Scientist: Which surface of the target does this nanobody cover? The target is a secretion system C-terminal sorting domain-containing protein from Candidatus Sulfopaludibacter sp. SbA4.

Its sequence is: MALRSQLIYISLFLLATTVSTRGQLRPITAPTGQPVVFPSEVVIVSRHGVYPPRINRPQGPFVLHIENRFANHEEVFTLVRDGSTTALLQLTTSRSKARDYAAMDLQPGLYHLQFRNNPKFSVDIAITN

The starting nanobody is: QVQLVESGGGSVQAGGSLRLSCVASGDISSFLLAGWFRQAPGKEREGVAALFTASGITYYADSVKGRFTVSLDNAKNTVYLQMNSLKPEDTALYYCAAVSRGSGGSGLLEDADYWGQGTQVTVSA

Predicted structure:
Amino acid sequence: MALRSQLIYISLFLLATTVSTRGQLRPITAPTGQPVVFPSEVVIVSRHGVYPPRINRPQGPFVLHIENRFANHEEVFTLVRDGSTTALLQLTTSRSKARDYAAMDLQPGLYHLQFRNNPKFSVDIAITN
Amino acid sequence: QVQLVESGGGSVQAGGSLRLSCVASGDISSFLLAGWFRQAPGKEREGVAALFTASGITYYADSVKGRFTVSLDNAKNTVYLQMNSLKPEDTALYYCAAVSRGSGGSGLLEDADYWGQGTQVTVSA
């Protein structure tokens, strides 16, 4: 599956990495049978840092896509609400899985995507009304 | 685990109304999205309506748009399907389904983590 096709699934429609019993990203199939494409937010992590360091968006469903270009590729990303240590979700990357993504629909507020193996990095996610 | 229990099905004449309820045994705020499917005899299961639990954004099948409304009552852990202007073609077994928040993956209602057993809706001409 090509990278371009993967972006299509996140932004429009994903392909073969989205075929499994549960986990593949693809558009939500509306009750009409028409695909519904959510907006994507893309985070790229490398030895040079994280981009973007902050995401601002209005409330509504979206797909967060993470691409880990670190040499060892091992990372666990934990989403928390500002001021909380409770994990709302986790994403993982490894040598065999340099990318991960999840659909989410967050209440307005500030959130942090925290990095287990590189705790000096984080991504702020601000959700507005 | 979470159980979904539908109720409110029954028989009604064309043009009538019914309201289906889907009560969750767990906290409904743990769902990313919830919704309704239906299956008529000899047909494939089809999506009817879906609702994102945080934003309240909804989606409907074209065949029910304007007639059906999906809604959520967080206090009662209940998802509703209000069905108005019912037609014989709406006759089906109606299922509630839900997707967990934070599990990773697609968030597609067709890949829901939880399913109810269904409630029958019969619309006579």

Colleague: It covers the target's strand residues Ala103 and Met104, plus loop residues including Phe38, Gln59, Pro61 and Asp105. Numbering runs sequentially along each chain, without an antibody scheme. All structures and effects on binding here are computed predictions, not measurements.

Scientist: In the binder's CDR3 loop, Gly102 grazes target Leu88, Leu89 and Gln90. Does Gly102Arg lose or gain affinity?

Colleague: It gains a great deal of predicted affinity and becomes the working design. The arginine only brushes target Leu89 and Ala102, but binder Gly104 gains a backbone-to-backbone hydrogen bond with target Tyr101. Replacing a flexible glycine may settle the loop against that strand.

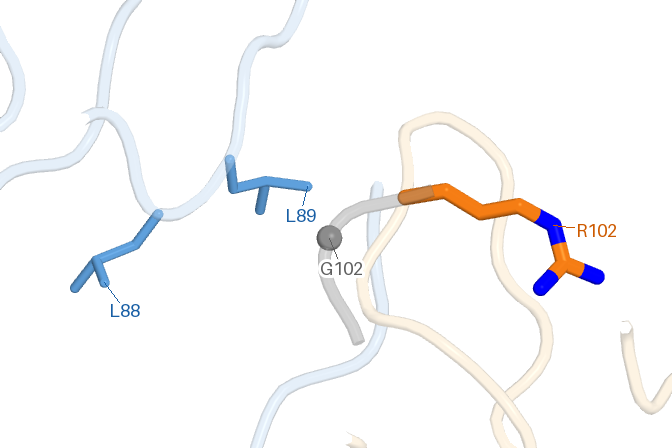
Gly102Arg near target Leu88 and Leu89, with the old residue gray, the new orange and the target blue. Throughout, dashed lines are the polar contacts of just the one model drawn; some don't hold up in repeat predictions, and the text doesn't count them.

Scientist: Binder Tyr59, in CDR2, rests against target Val36. What would you expect Tyr59Ile to do to binding?

Colleague: Probably weaken it greatly. Isoleucine meets target Ala30 and Pro31 instead. Binder Ser103 gains a hydrogen bond to target Gln90, but binder Gly105 loses its backbone pairing with target Ala103, so the aromatic ring may help position the wider interface.

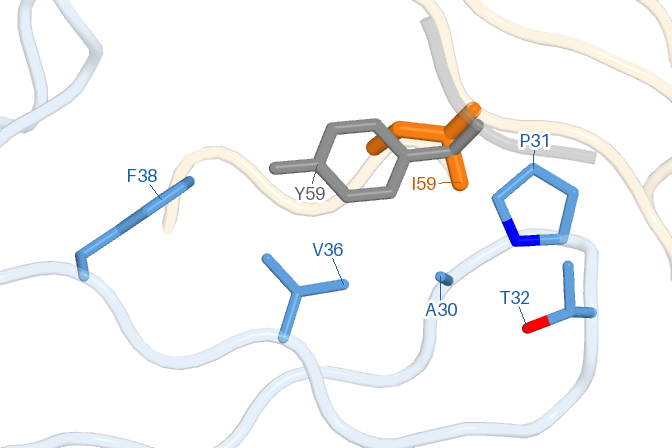
Tyr59Ile with target Ala30, Pro31 and Val36.

Scientist: Binder Ser55, in CDR2, touches target Gln59 and hydrogen-bonds to target Asp105, while CDR3's Ser103 contacts target Leu91. Is binding preserved, improved or reduced after Ser55Arg/Ser103Thr?

Colleague: Sharply reduced, in the prediction. No reliable bound arrangement emerges. Arginine may disrupt the bonds to target Asp105, though this design cannot separate the two changes.

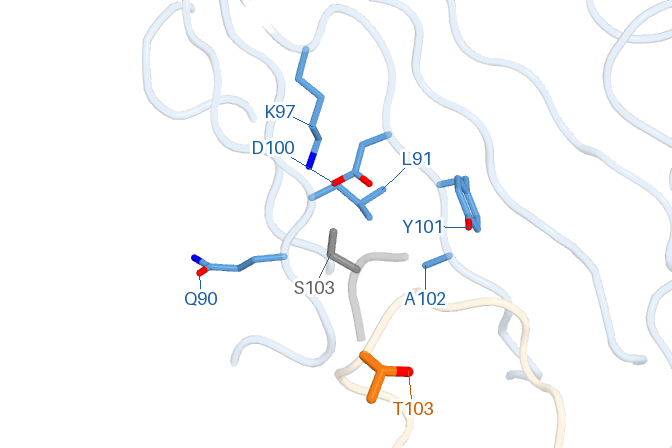
Ser103Thr laid onto the earlier pose, near target Leu91 and Asp100.

Scientist: In the working design, CDR3's Leu108 lies against target Thr29. Does Leu108Lys lose or gain affinity?

Colleague: It is predicted to lose heavily, and its placement is uncertain. A positive charge may be unwelcome near target Arg26.

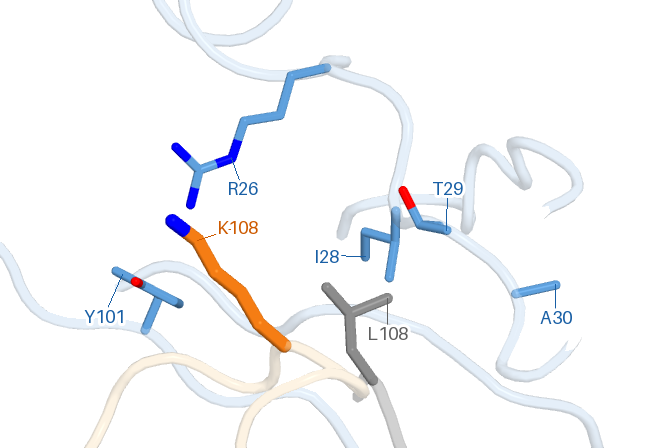
Leu108Lys laid onto the earlier pose, near target Arg26 and Thr29.

Scientist: What should Ser55Leu do, replacing the serine bonded to target Asp105?

Colleague: Probably weaken binding severely. The model finds no dependable pose, but leucine lacks a hydroxyl and may be too bulky here.

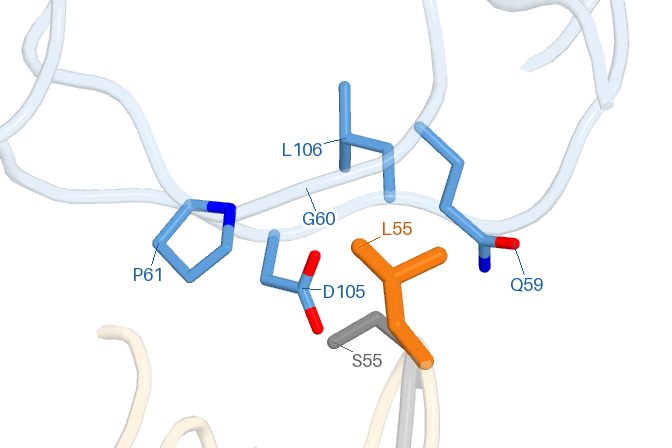
Ser55Leu laid onto the earlier pose, near target Gln59 and Asp105.

Scientist: With Ser55Gln at that same contact, is binding preserved, improved or reduced?

Colleague: Predicted binding is greatly reduced, again without a trustworthy pose. Glutamine can form hydrogen bonds, which suggests that serine's small size matters too.

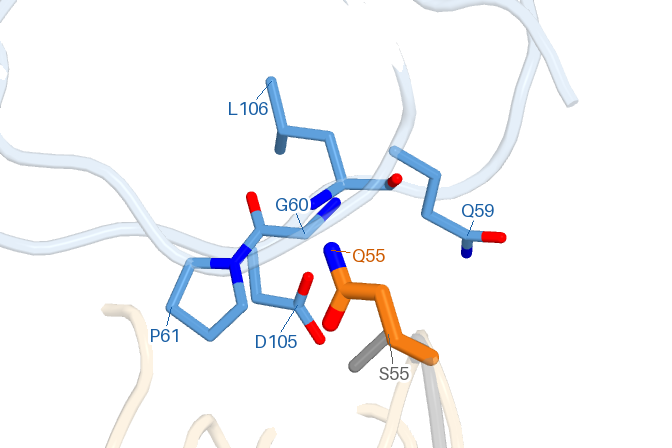
Ser55Gln laid onto the earlier pose, near target Gln59 and Asp105.

Scientist: Binder Leu32, in CDR1, sits against target Ala103, Met104 and Asp105. Does Leu32Ile lose or gain affinity?

Colleague: Neither, to judge by the prediction, so leucine stays. Isoleucine keeps target Ala103 and Met104 but drops Asp105, while binder Arg101 settles against target Leu89. The similar hydrophobic side chains seem to do much the same job.

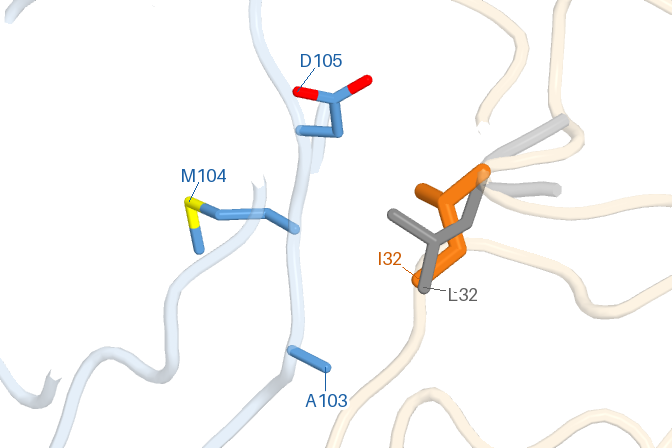
Leu32Ile with target Ala103, Met104 and Asp105.

Scientist: In CDR3, Arg101 skims target Leu88, Leu89 and Asp105, and Gly105 pairs with the backbone of target Ala103. What would you expect from Arg101Met/Gly105Phe?

Colleague: Probably stronger binding, and this becomes the working design. Methionine nestles against target Leu88, Met104 and Leu106, while phenylalanine keeps the backbone bond. The pose shifts, and binder Ile57 gains contact with target Pro61. Methionine plausibly suits that hydrophobic patch better than charged arginine, but neither change can be credited alone.

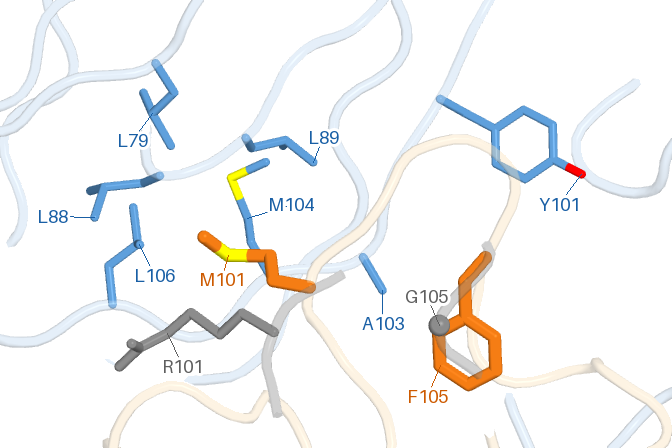
Arg101Met/Gly105Phe with target Leu88, Ala103, Met104 and Leu106.

Scientist: Binder Gly104 hydrogen-bonds through its backbone to target Tyr101. Does Gly104Asp preserve, improve or reduce binding?

Colleague: It greatly reduces modelled binding. The backbone pairing survives, but other hydrogen bonding to that tyrosine goes, and binder Met101 leaves target Leu88. The loop may need glycine's compactness or backbone freedom.

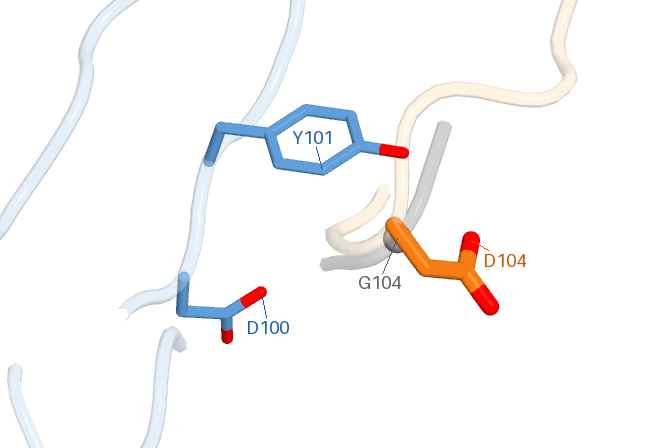
Gly104Asp with target Asp100 and Tyr101.

Scientist: Back at the serine beside target Gln59 and Asp105, does Ser55Tyr lose or gain affinity?

Colleague: It loses much of its predicted affinity. The nanobody adopts a different pose, with the tyrosine hydrogen-bonding to target His65 and touching target Tyr101. The ring probably cannot fit the serine's site.

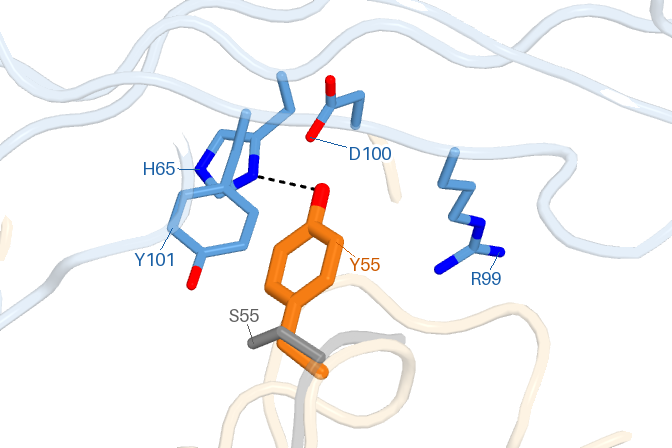
Ser55Tyr near target His65 and Tyr101, with the old binder laid onto the new pose.

Scientist: Binder Leu108 now just reaches target Arg26, and its neighbour Leu109 has no consistent contact. What should Leu108Val/Leu109Gln do?

Colleague: Probably weaken binding. The pose shifts, valine grazes target Thr29, and glutamine finds no lasting partner. These sparse contacts don't explain the loss.

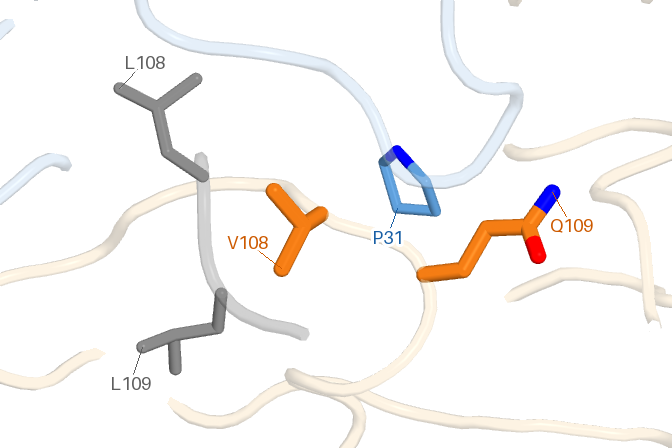
Leu108Val/Leu109Gln near target Pro31, with the old binder laid onto the new pose.

Scientist: Binder Phe52, in CDR2, presses against target Phe38, Pro61 and Asp105. Is binding preserved, improved or reduced with Phe52Tyr?

Colleague: Reduced, by the prediction. Tyrosine keeps those partners and adds target Pro31, but the pose shifts. Its hydroxyl may be awkward in this largely nonpolar spot.

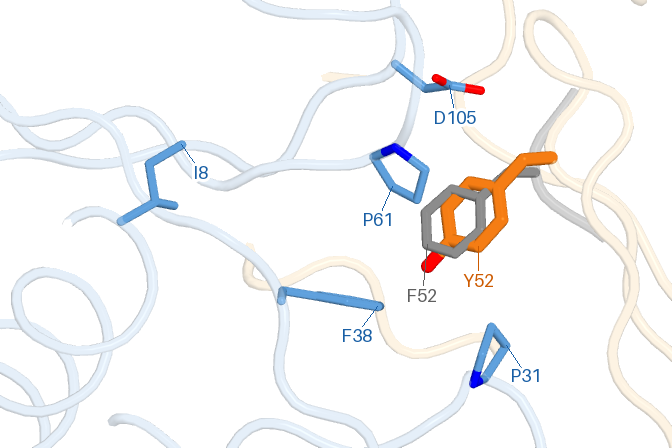
Phe52Tyr with target Pro31, Phe38, Pro61 and Asp105.

Scientist: Does Gly104Lys, at the glycine paired with target Tyr101, lose or gain affinity?

Colleague: A large loss is predicted. Lysine holds no stable contact and the pose moves. Binder Phe105 gains packing against target Ala103, but binder Met101 loses target Leu88. Since both charges fare badly, the side chain itself may be the problem.

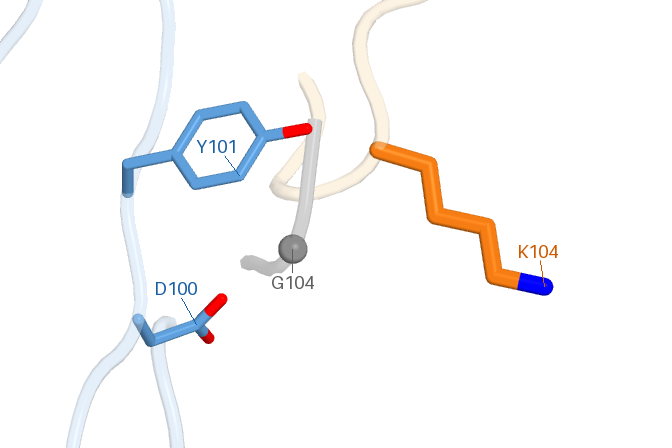
Gly104Lys with target Asp100 and Tyr101.

Scientist: What would you expect from Leu108Asp, replacing the leucine that brushes target Arg26?

Colleague: Probably stronger binding, making it the working design. Aspartate lightly touches target Arg26, Thr29, Ala30 and Pro31. New hydrogen bonds link binder framework Asp62 to target Gln34 and binder Ser103 to target Asp100, although binder Ala54 loses its bond to target Gln59 and its contact with target Leu106. Negative charge may suit the nearby arginine, consistent with lysine's poor showing.

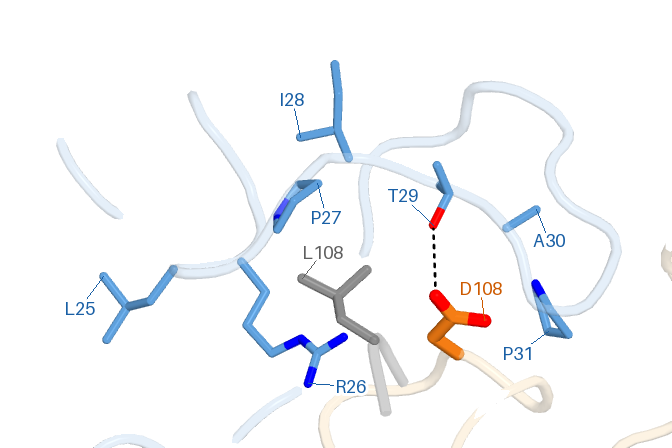
Leu108Asp with target Arg26, Thr29, Ala30 and Pro31.

Scientist: Binder Phe105 pairs with the backbone of target Ala103, and binder Asp108 skims the target's Arg26 loop. Does Phe105Met/Asp108Trp preserve, improve or reduce binding?

Colleague: It markedly reduces computed binding. Methionine keeps the backbone bond, tryptophan lies against target Ile28, Ala30 and Pro31, and binder Ala54 regains its lost contacts. However, binder Asp62 loses its bond to target Gln34, and binder Met101 and Ser106 lose packing against target Leu88 and Tyr101, respectively. The added bulk may unseat other contacts, though either change could be responsible.

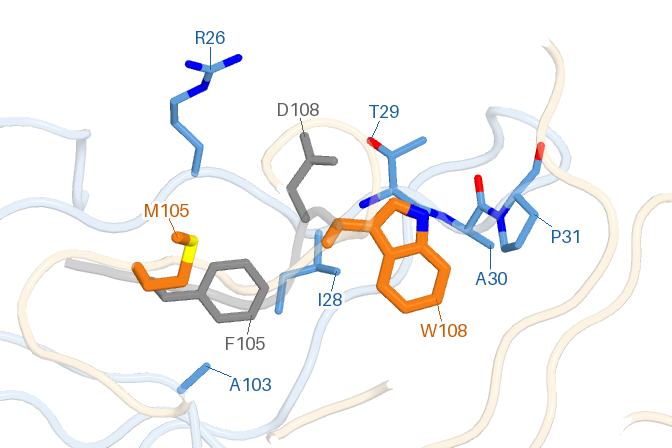
Phe105Met/Asp108Trp with target Ile28, Ala30, Pro31 and Ala103.

Scientist: Binder Thr53, in CDR2, has only a glancing contact with target Asp105. Does Thr53Val lose or gain affinity?

Colleague: Neither is predicted, so threonine stays. Valine touches just as lightly, while the backbone of binder Ala54 gains hydrogen bonds to target Gln59 and Asp105. The threonine hydroxyl appears dispensable, and the extra bonds bring no evident benefit.

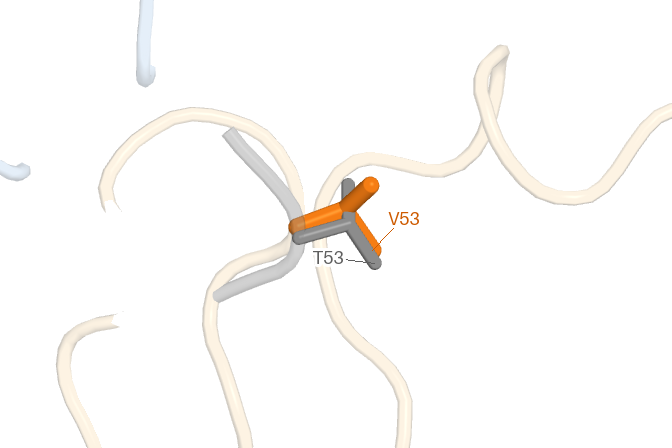
Thr53Val, with no target residue close enough to draw.

Scientist: In CDR3, Met101 rests on target Leu88, Met104 and Leu106, and Gly107 grazes target Pro31, Phe38 and Ala103. What should Met101His/Gly107Lys do?

Colleague: Probably weaken binding greatly. Histidine only brushes target Leu88 and Asp105, and lysine skims target Ile28. Binder Ala54 regains its bond to target Gln59 and binder Phe105 meets target Tyr101, but binder Asp62, Ser103 and Gly104 lose hydrogen bonds. Poorer hydrophobic packing, crowding in the loop or both could be responsible.

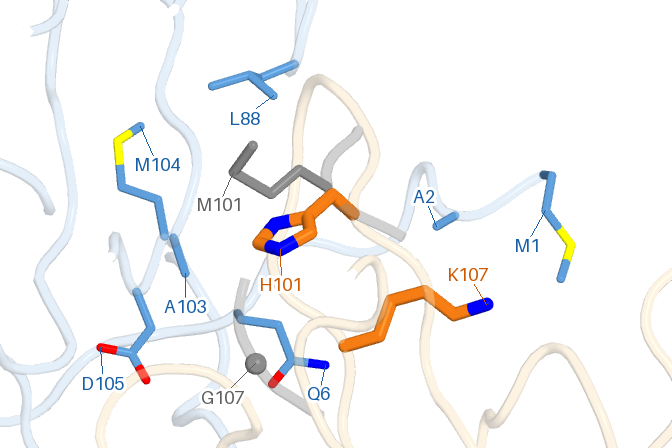
Met101His/Gly107Lys with target Leu88, Ala103, Met104 and Asp105.

Scientist: Which design comes out best overall?

Colleague: The one carrying Arg101Met/Gly102Arg/Gly105Phe/Leu108Asp, which is predicted to bind far better than the start.

Its sequence is: QVQLVESGGGSVQAGGSLRLSCVASGDISSFLLAGWFRQAPGKEREGVAALFTASGITYYADSVKGRFTVSLDNAKNTVYLQMNSLKPEDTALYYCAAVSMRSGFSGDLEDADYWGQGTQVTVSA

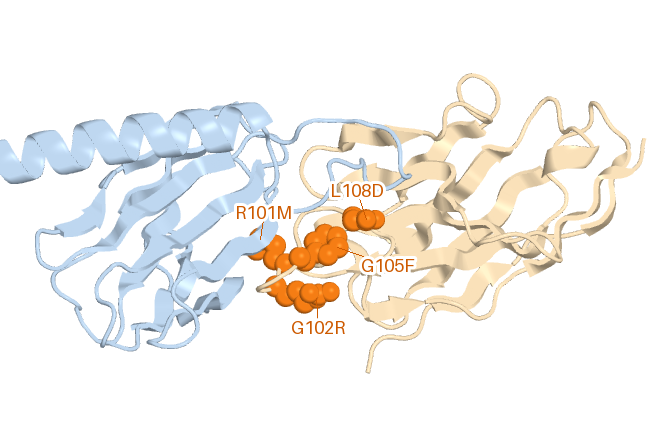
The final complex, with the target pale blue, the binder pale orange and the changed side chains as orange spheres.

Scientist: So what does this target want from a binder?

Colleague: The predictions favor a CDR3 whose backbone pairs with target Tyr101 and Ala103 through binder positions 104 and 105. In that loop they prefer arginine to glycine at 102, glycine at 104, and Met101 together with Phe105, the methionine covering the hydrophobic patch around target Leu88. Aspartate is favored at binder position 108, near target Arg26.

In CDR2, they favor Phe52 against target Phe38 and Pro61, aromatic Tyr59 against target Val36, and small, polar Ser55 bonded to target Asp105. Binder positions 32 and 53 tolerate similarly sized replacements. The things to avoid on the binder are larger residues at 55, charged side chains at 104, lysine at 108, isoleucine at 59 and an added hydroxyl at 52.